The starting design is a 63-residue minibinder that sets one helix and two strands against its target, a thioredoxin-like fold domain-containing protein from the Terrabacteria group. All structures and binding outcomes here are computed rather than measured.

Target sequence: MTQRLIEVFTADCPLCHPTVQLVQELACPACEIQIWHLGADDATQGREQAAQYGIHRVPAVVVDGKLADCCQNQQPISRESLIQAGVGQG

Starting binder: GSAQERFFRAVDEILYRIQDADSREEIRAIVDAVGREAGFELKVFFLKSGEIIIVPERILPPN

Backbone model:
Amino acid sequence: MTQRLIEVFTADCPLCHPTVQLVQELACPACEIQIWHLGADDATQGREQAAQYGIHRVPAVVVDGKLADCCQNQQPISRESLIQAGVGQG
Amino acid sequence: GSAQERFFRAVDEILYRIQDADSREEIRAIVDAVGREAGFELKVFFLKSGEIIIVPERILPPN
């Protein structure tokens, strides 16, 4: 059984909370969710991880090592875009 | 999301404007100005790679 890794990059702000909530609601029970908190001055490792994915702002979602298309195109992060990225698939 | 759309558009404007910036100080000024105009307090982190990450710290009240 293949476990899906979902990485959520957040600053724990009102702009990020709806995205975190959607990922948690959509993720399958076997999915692993890793939350990267980028807002603290000492969160250098998380920010370097984000940069490796080409992320320039939060919130952003990465599914199995691939940045979701909505995050690449500056589109609002929605239930539909997260599903298309594979968040709900287990 | 209407606030998320405003923020994402502000980020696009920032990324466009900083292409001509000559210093980190100028980049911070652009981030601050564009962010506040869109209704946000934004913070920028500069990475060793030369990349930046823009983080929304606060949503400003209307007006």

The binder's second strand makes backbone hydrogen bonds, through Ile52 and Ile54, with the target loop carrying His56 and Val58. Binder Phe45, Leu47 and Ile53 gather around target Arg47. From the binder's first helix, Phe7 touches target Leu15 and Arg57, while Phe8 lies against target Arg57 and the loop from Gln74 to Ile77. Each mutant is compared with the baseline, the best design so far.

Does the A3M mutant gain or lose affinity compared with the baseline? Neither; predicted affinity is conserved. On the binder's helix, Ala3 only grazes target Leu15. The longer methionine rests against it, but to no evident benefit, and the change is not kept.

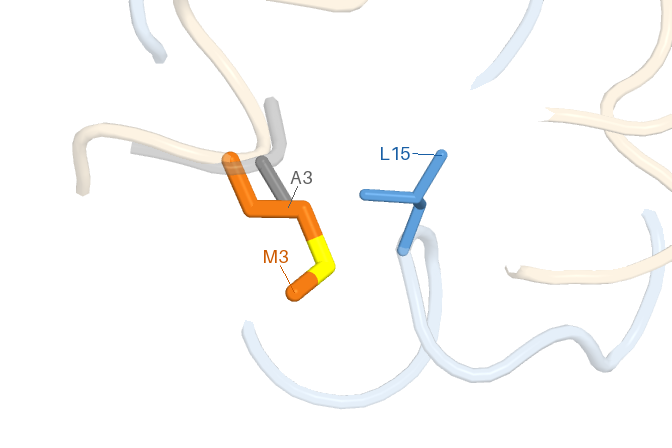
A3M beside target Leu15, with the old side chain in gray, the new one in orange and the target in blue. The close-ups each come from a single predicted structure, whose polar contacts are dashed; the text goes by what most predictions agree on, which may be fewer bonds.

If F40I were the only difference, would binding remain the same? Yes, it is predicted to stay about the same. Either hydrophobic side chain reaches target Leu15 from the first strand. Elsewhere, binder Gln4 and Ile52 lose hydrogen bonds while binder Val11 and Ile54 gain packing. The baseline stands.

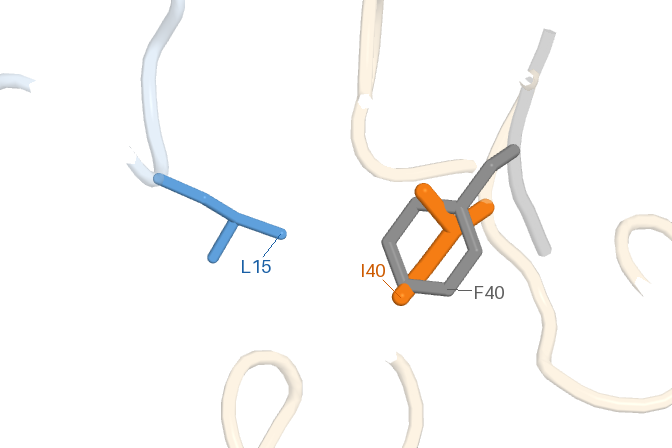
F40I beside target Leu15.

Does the mutant with L47G and I54M retain less affinity? No, it is expected to retain about as much. Glycine gives up the leucine's contact with target Arg47, while methionine preserves the bonds to target His56 and Val58, which need only its backbone. Neither change is kept.

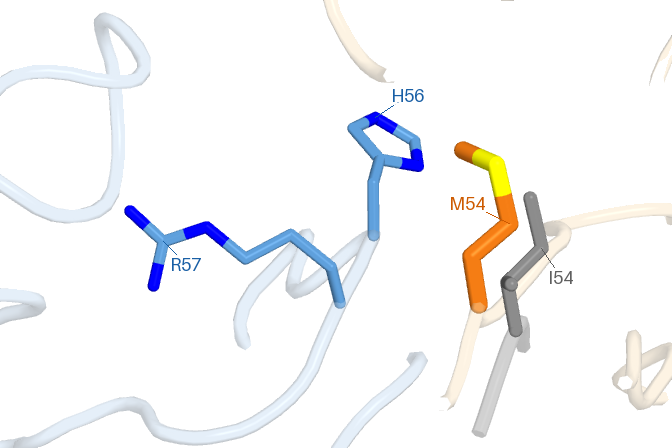
I54M with target His56 and Arg57.

Do V11Q and F45Y together raise or lower affinity? They lower predicted affinity sharply and are dropped. In the baseline, binder Val11 touches target Arg57, and binder Phe45 touches target Gly39 and Arg47. Added polarity may suit these packed sites poorly, but the mutant cannot be placed reliably on the target, and neither change can be singled out.

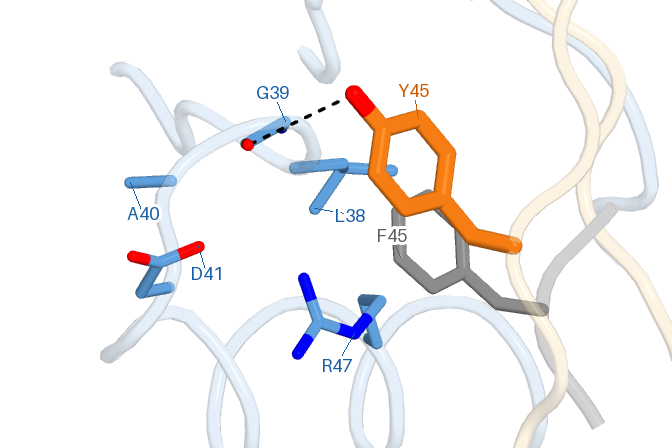
F45Y near target Leu38, Gly39, Asp41 and Arg47.

Would binding stay the same with I53T and I54E? No, it is predicted to fall steeply, so the baseline stands. Binder Ile53 lies against target Leu38 and Arg47, and binder Ile54 pairs with the target backbone. The mutant's placement is uncertain, but a polar and a charged residue may unsettle this hydrophobic stretch of strand.

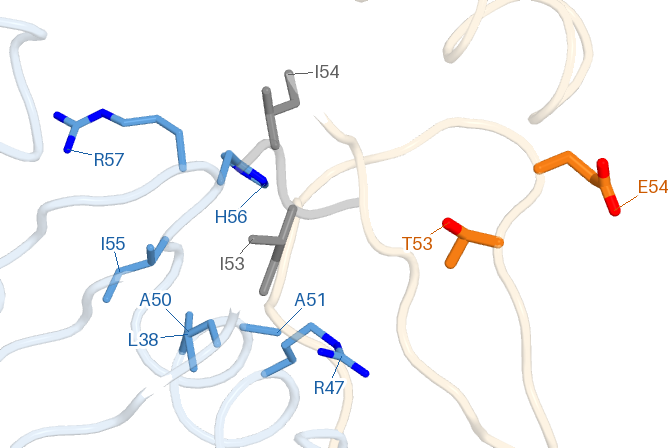
I53T and I54E overlaid on the earlier design's pose, near target Leu38, Arg47, His56 and Arg57.

Does the binder's L15P mutant hold less affinity? No, its computed affinity is about the same. The leucine's contact with target His56 disappears, while binder Gln4 gains hydrogen bonds to target Thr19 and the backbone of target Leu15. Proline usually disturbs a helix, so these gains may offset a cost. The change is not kept.

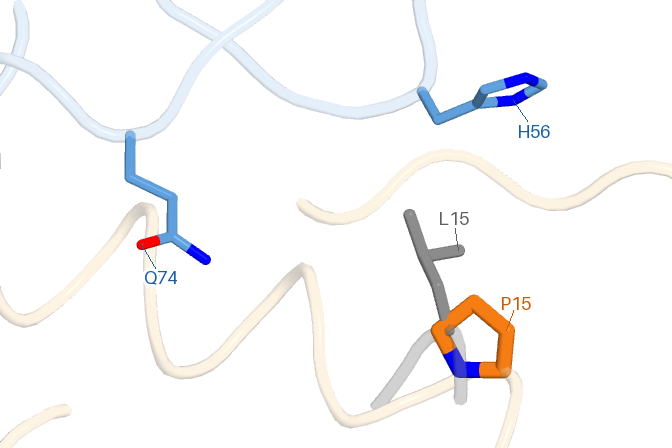
L15P near target His56 and Gln74.

Does the mutant combining F45W and I53V gain or lose affinity? Neither; modelled affinity is conserved, and the baseline stays. Tryptophan keeps the phenylalanine's partners and adds target Leu38, while valine trades target Leu38 and Arg47 for Arg57. The larger side chain may cover what its smaller neighbour leaves open.

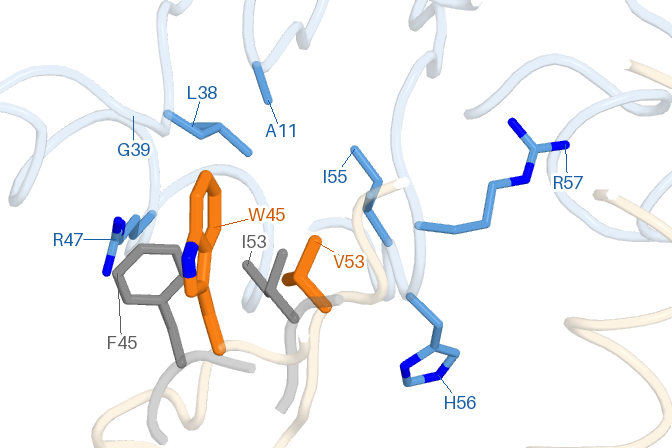
F45W and I53V among target Leu38, Gly39, Arg47 and Arg57.

With E51D alone, would binding remain the same? Yes, the prediction hardly moves. Binder Glu51, on the second strand, only brushes target Ala51. Aspartate sits against it more fully but offers the same negative charge, and is not adopted.

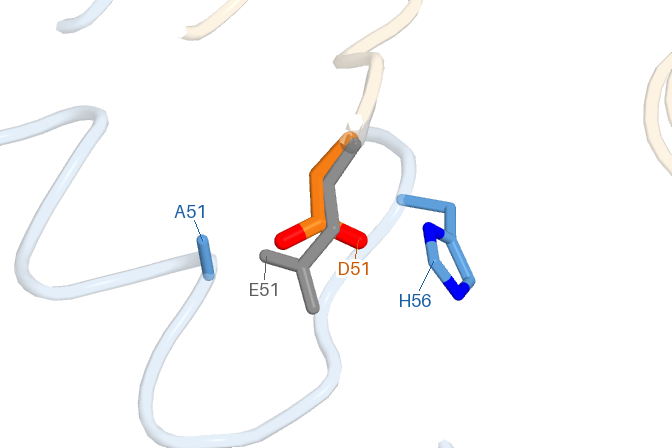
E51D near target Ala51 and His56.

Does the E51H mutant retain less affinity than the baseline? No, it is predicted to hold more, and it becomes the new baseline. Where glutamate skimmed target Ala51, histidine nestles against target Ala51, Gly54 and His56 and hydrogen-bonds to the backbone of target Ile55. A flat ring able to donate a hydrogen bond probably fits this loop better than either acid does.

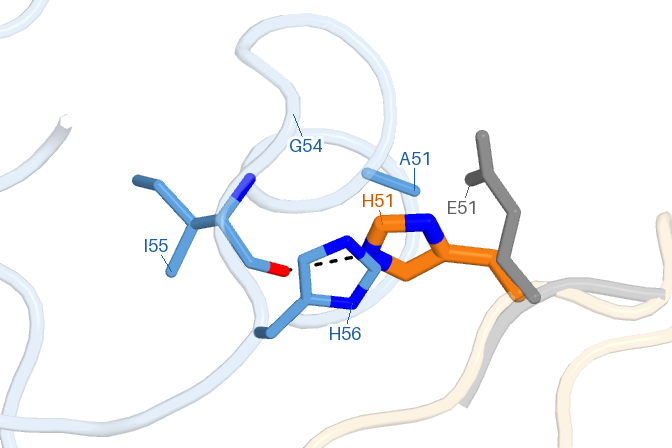
E51H with target Ala51, Gly54, Ile55 and His56.

Is affinity gained or lost with F7W and F40V? Predicted affinity drops, and both are set aside. Tryptophan keeps the contact with target Leu15 and bonds to the backbone of target Val58, but loses target Arg57. Valine no longer holds target Leu15 as binder Phe40 did. The lost packing may outweigh the new bond, though either change could be responsible.

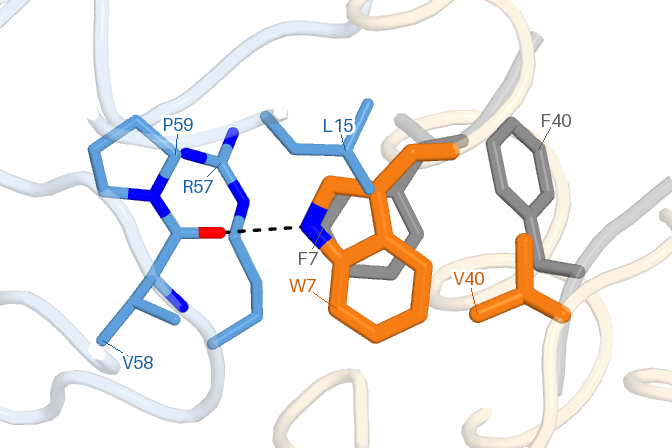
F7W and F40V near target Leu15, Arg57 and Val58.

If I52F were the only change, would binding hold steady? Yes, it is expected to. The backbone hydrogen bond to target His56 persists, and the new ring also leans on that residue without clear benefit. The binder keeps Ile52.

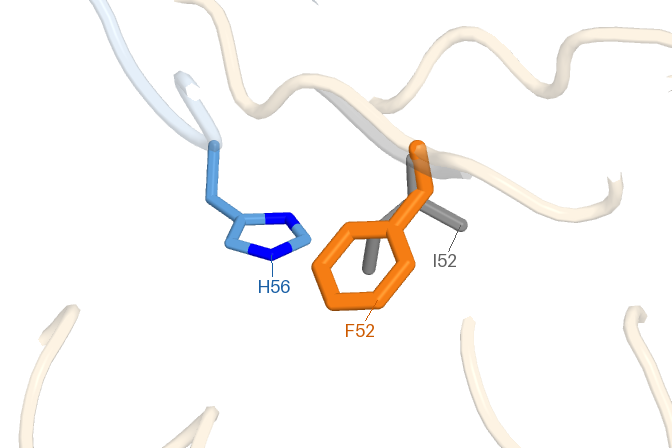
I52F beside target His56.

Does the mutant with F8V and F45I retain less affinity? No, it is predicted to hold far more, and both changes join E51H in the baseline. Valine stays on target Gln74, Gln75 and Pro76, giving up the ring's contacts with target Arg57, Pro59 and Ile77. Isoleucine keeps target Arg47 and exchanges Gly39 for Leu38. Binder Gln4 now also lies against target Pro76 and Ile77. Smaller branched side chains may let the binder seat better, but the credit belongs to the pair.

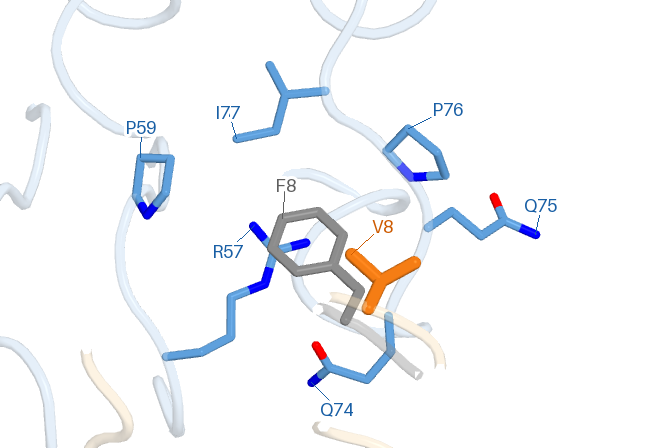
F8V with target Arg57, Pro59 and Gln74 through Ile77.

Does the mutant carrying V8Y and I59W gain or lose affinity? It loses a great deal in the prediction and is discarded. Tyrosine regains target Arg57, tryptophan shifts binder position 59 from target Pro14 to Leu15, and binder Gln4 loses its packing against target Ile77. This fits the idea that a ring crowds binder position 8, although the tryptophan could also be at fault.

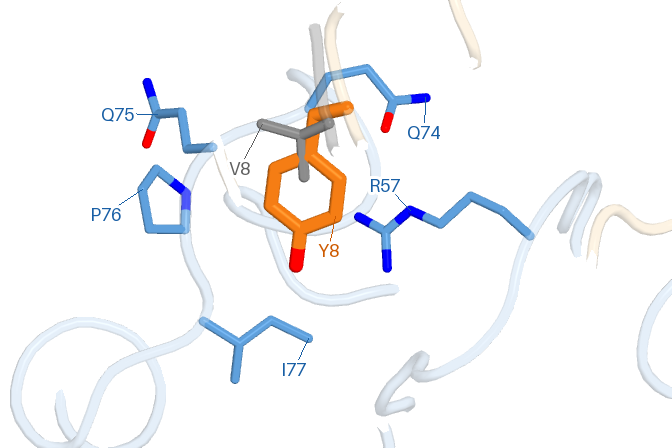
V8Y with target Arg57 and Gln74 through Ile77.

Would V55I alone leave binding the same? Yes, computed binding is about level. Both side chains touch target Ala11 and Val58, so the extra carbon finds no new partner. The binder keeps Val55.

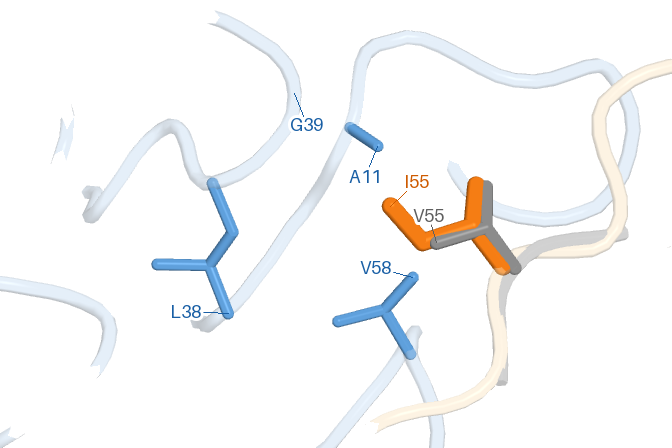
V55I near target Ala11, Leu38 and Val58.

Does the E5A mutant retain less affinity? Yes, it is predicted to retain less, so binder Glu5 stays. Glutamate only skims target Pro76, and alanine has no lasting contact, which alone hardly explains the drop. The effect may be indirect, since binder Val8, Val11 and Ile54 lose contacts with target Pro76, Gln74 and Arg57, respectively.

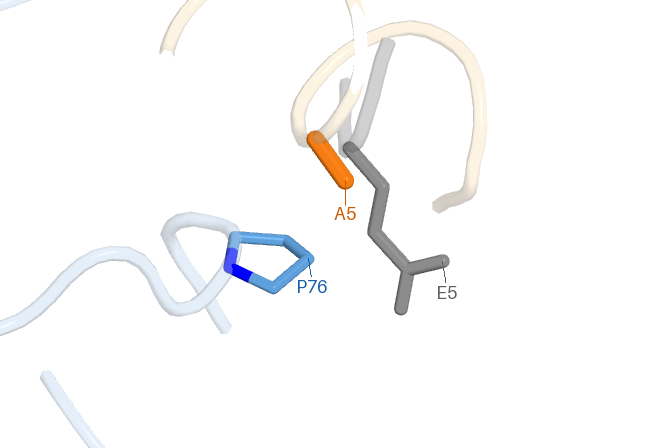
E5A beside target Pro76.

Do V11H and I45D together strengthen or weaken binding? They greatly weaken predicted binding and are not kept. Histidine leaves target Gln74 for His56 and hydrogen-bonds to target Arg57. Aspartate replaces packing against target Leu38 and Arg47 with a salt bridge to that arginine, and binder Gln4 loses its hold on target Ile77. The new polar bonds apparently fail to repay the lost contacts and the cost of shedding water.

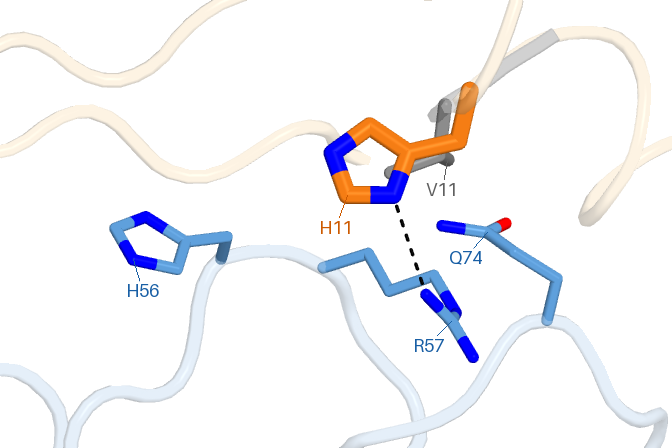
V11H with target His56, Arg57 and Gln74.

The best design overall carries E51H, F8V and F45I. It is predicted to bind far better than the start, and its interface is modelled with confidence.

Final binder: GSAQERFVRAVDEILYRIQDADSREEIRAIVDAVGREAGFELKVIFLKSGHIIIVPERILPPN

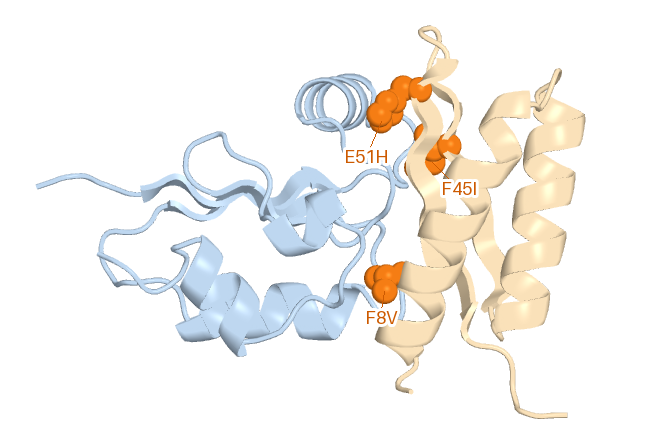
The final complex, with the target in pale blue, the binder in pale orange and the side chains changed from the start as orange spheres.

The predictions favor a binder whose strand hydrogen-bonds to target His56 and Val58 through the backbone of positions 52 and 54, with hydrophobic side chains along that stretch. Histidine at binder position 51, fitting against the same target loop, is the one change shown to help on its own. Compact, branched hydrophobic residues at binder positions 8 and 45 are favored as a pair, the first facing target Gln74 to Pro76 and the second target Leu38 and Arg47. Around them, binder Phe7 and Phe40 cover target Leu15, binder Val11 meets target Arg57 and Gln74, and binder Gln4 bonds to the backbone of target Ile77.

The predictions discourage trimming binder Glu5 to alanine. They also disfavor polar or charged residues at binder positions 11 and 45 or 53 and 54, large rings at 8 and 59, and tryptophan at 7 with valine at 40, though each of these warnings rests on paired changes. An extra contact, hydrogen bond or salt bridge does not by itself raise predicted affinity, and is best sought where it leaves the existing packing intact.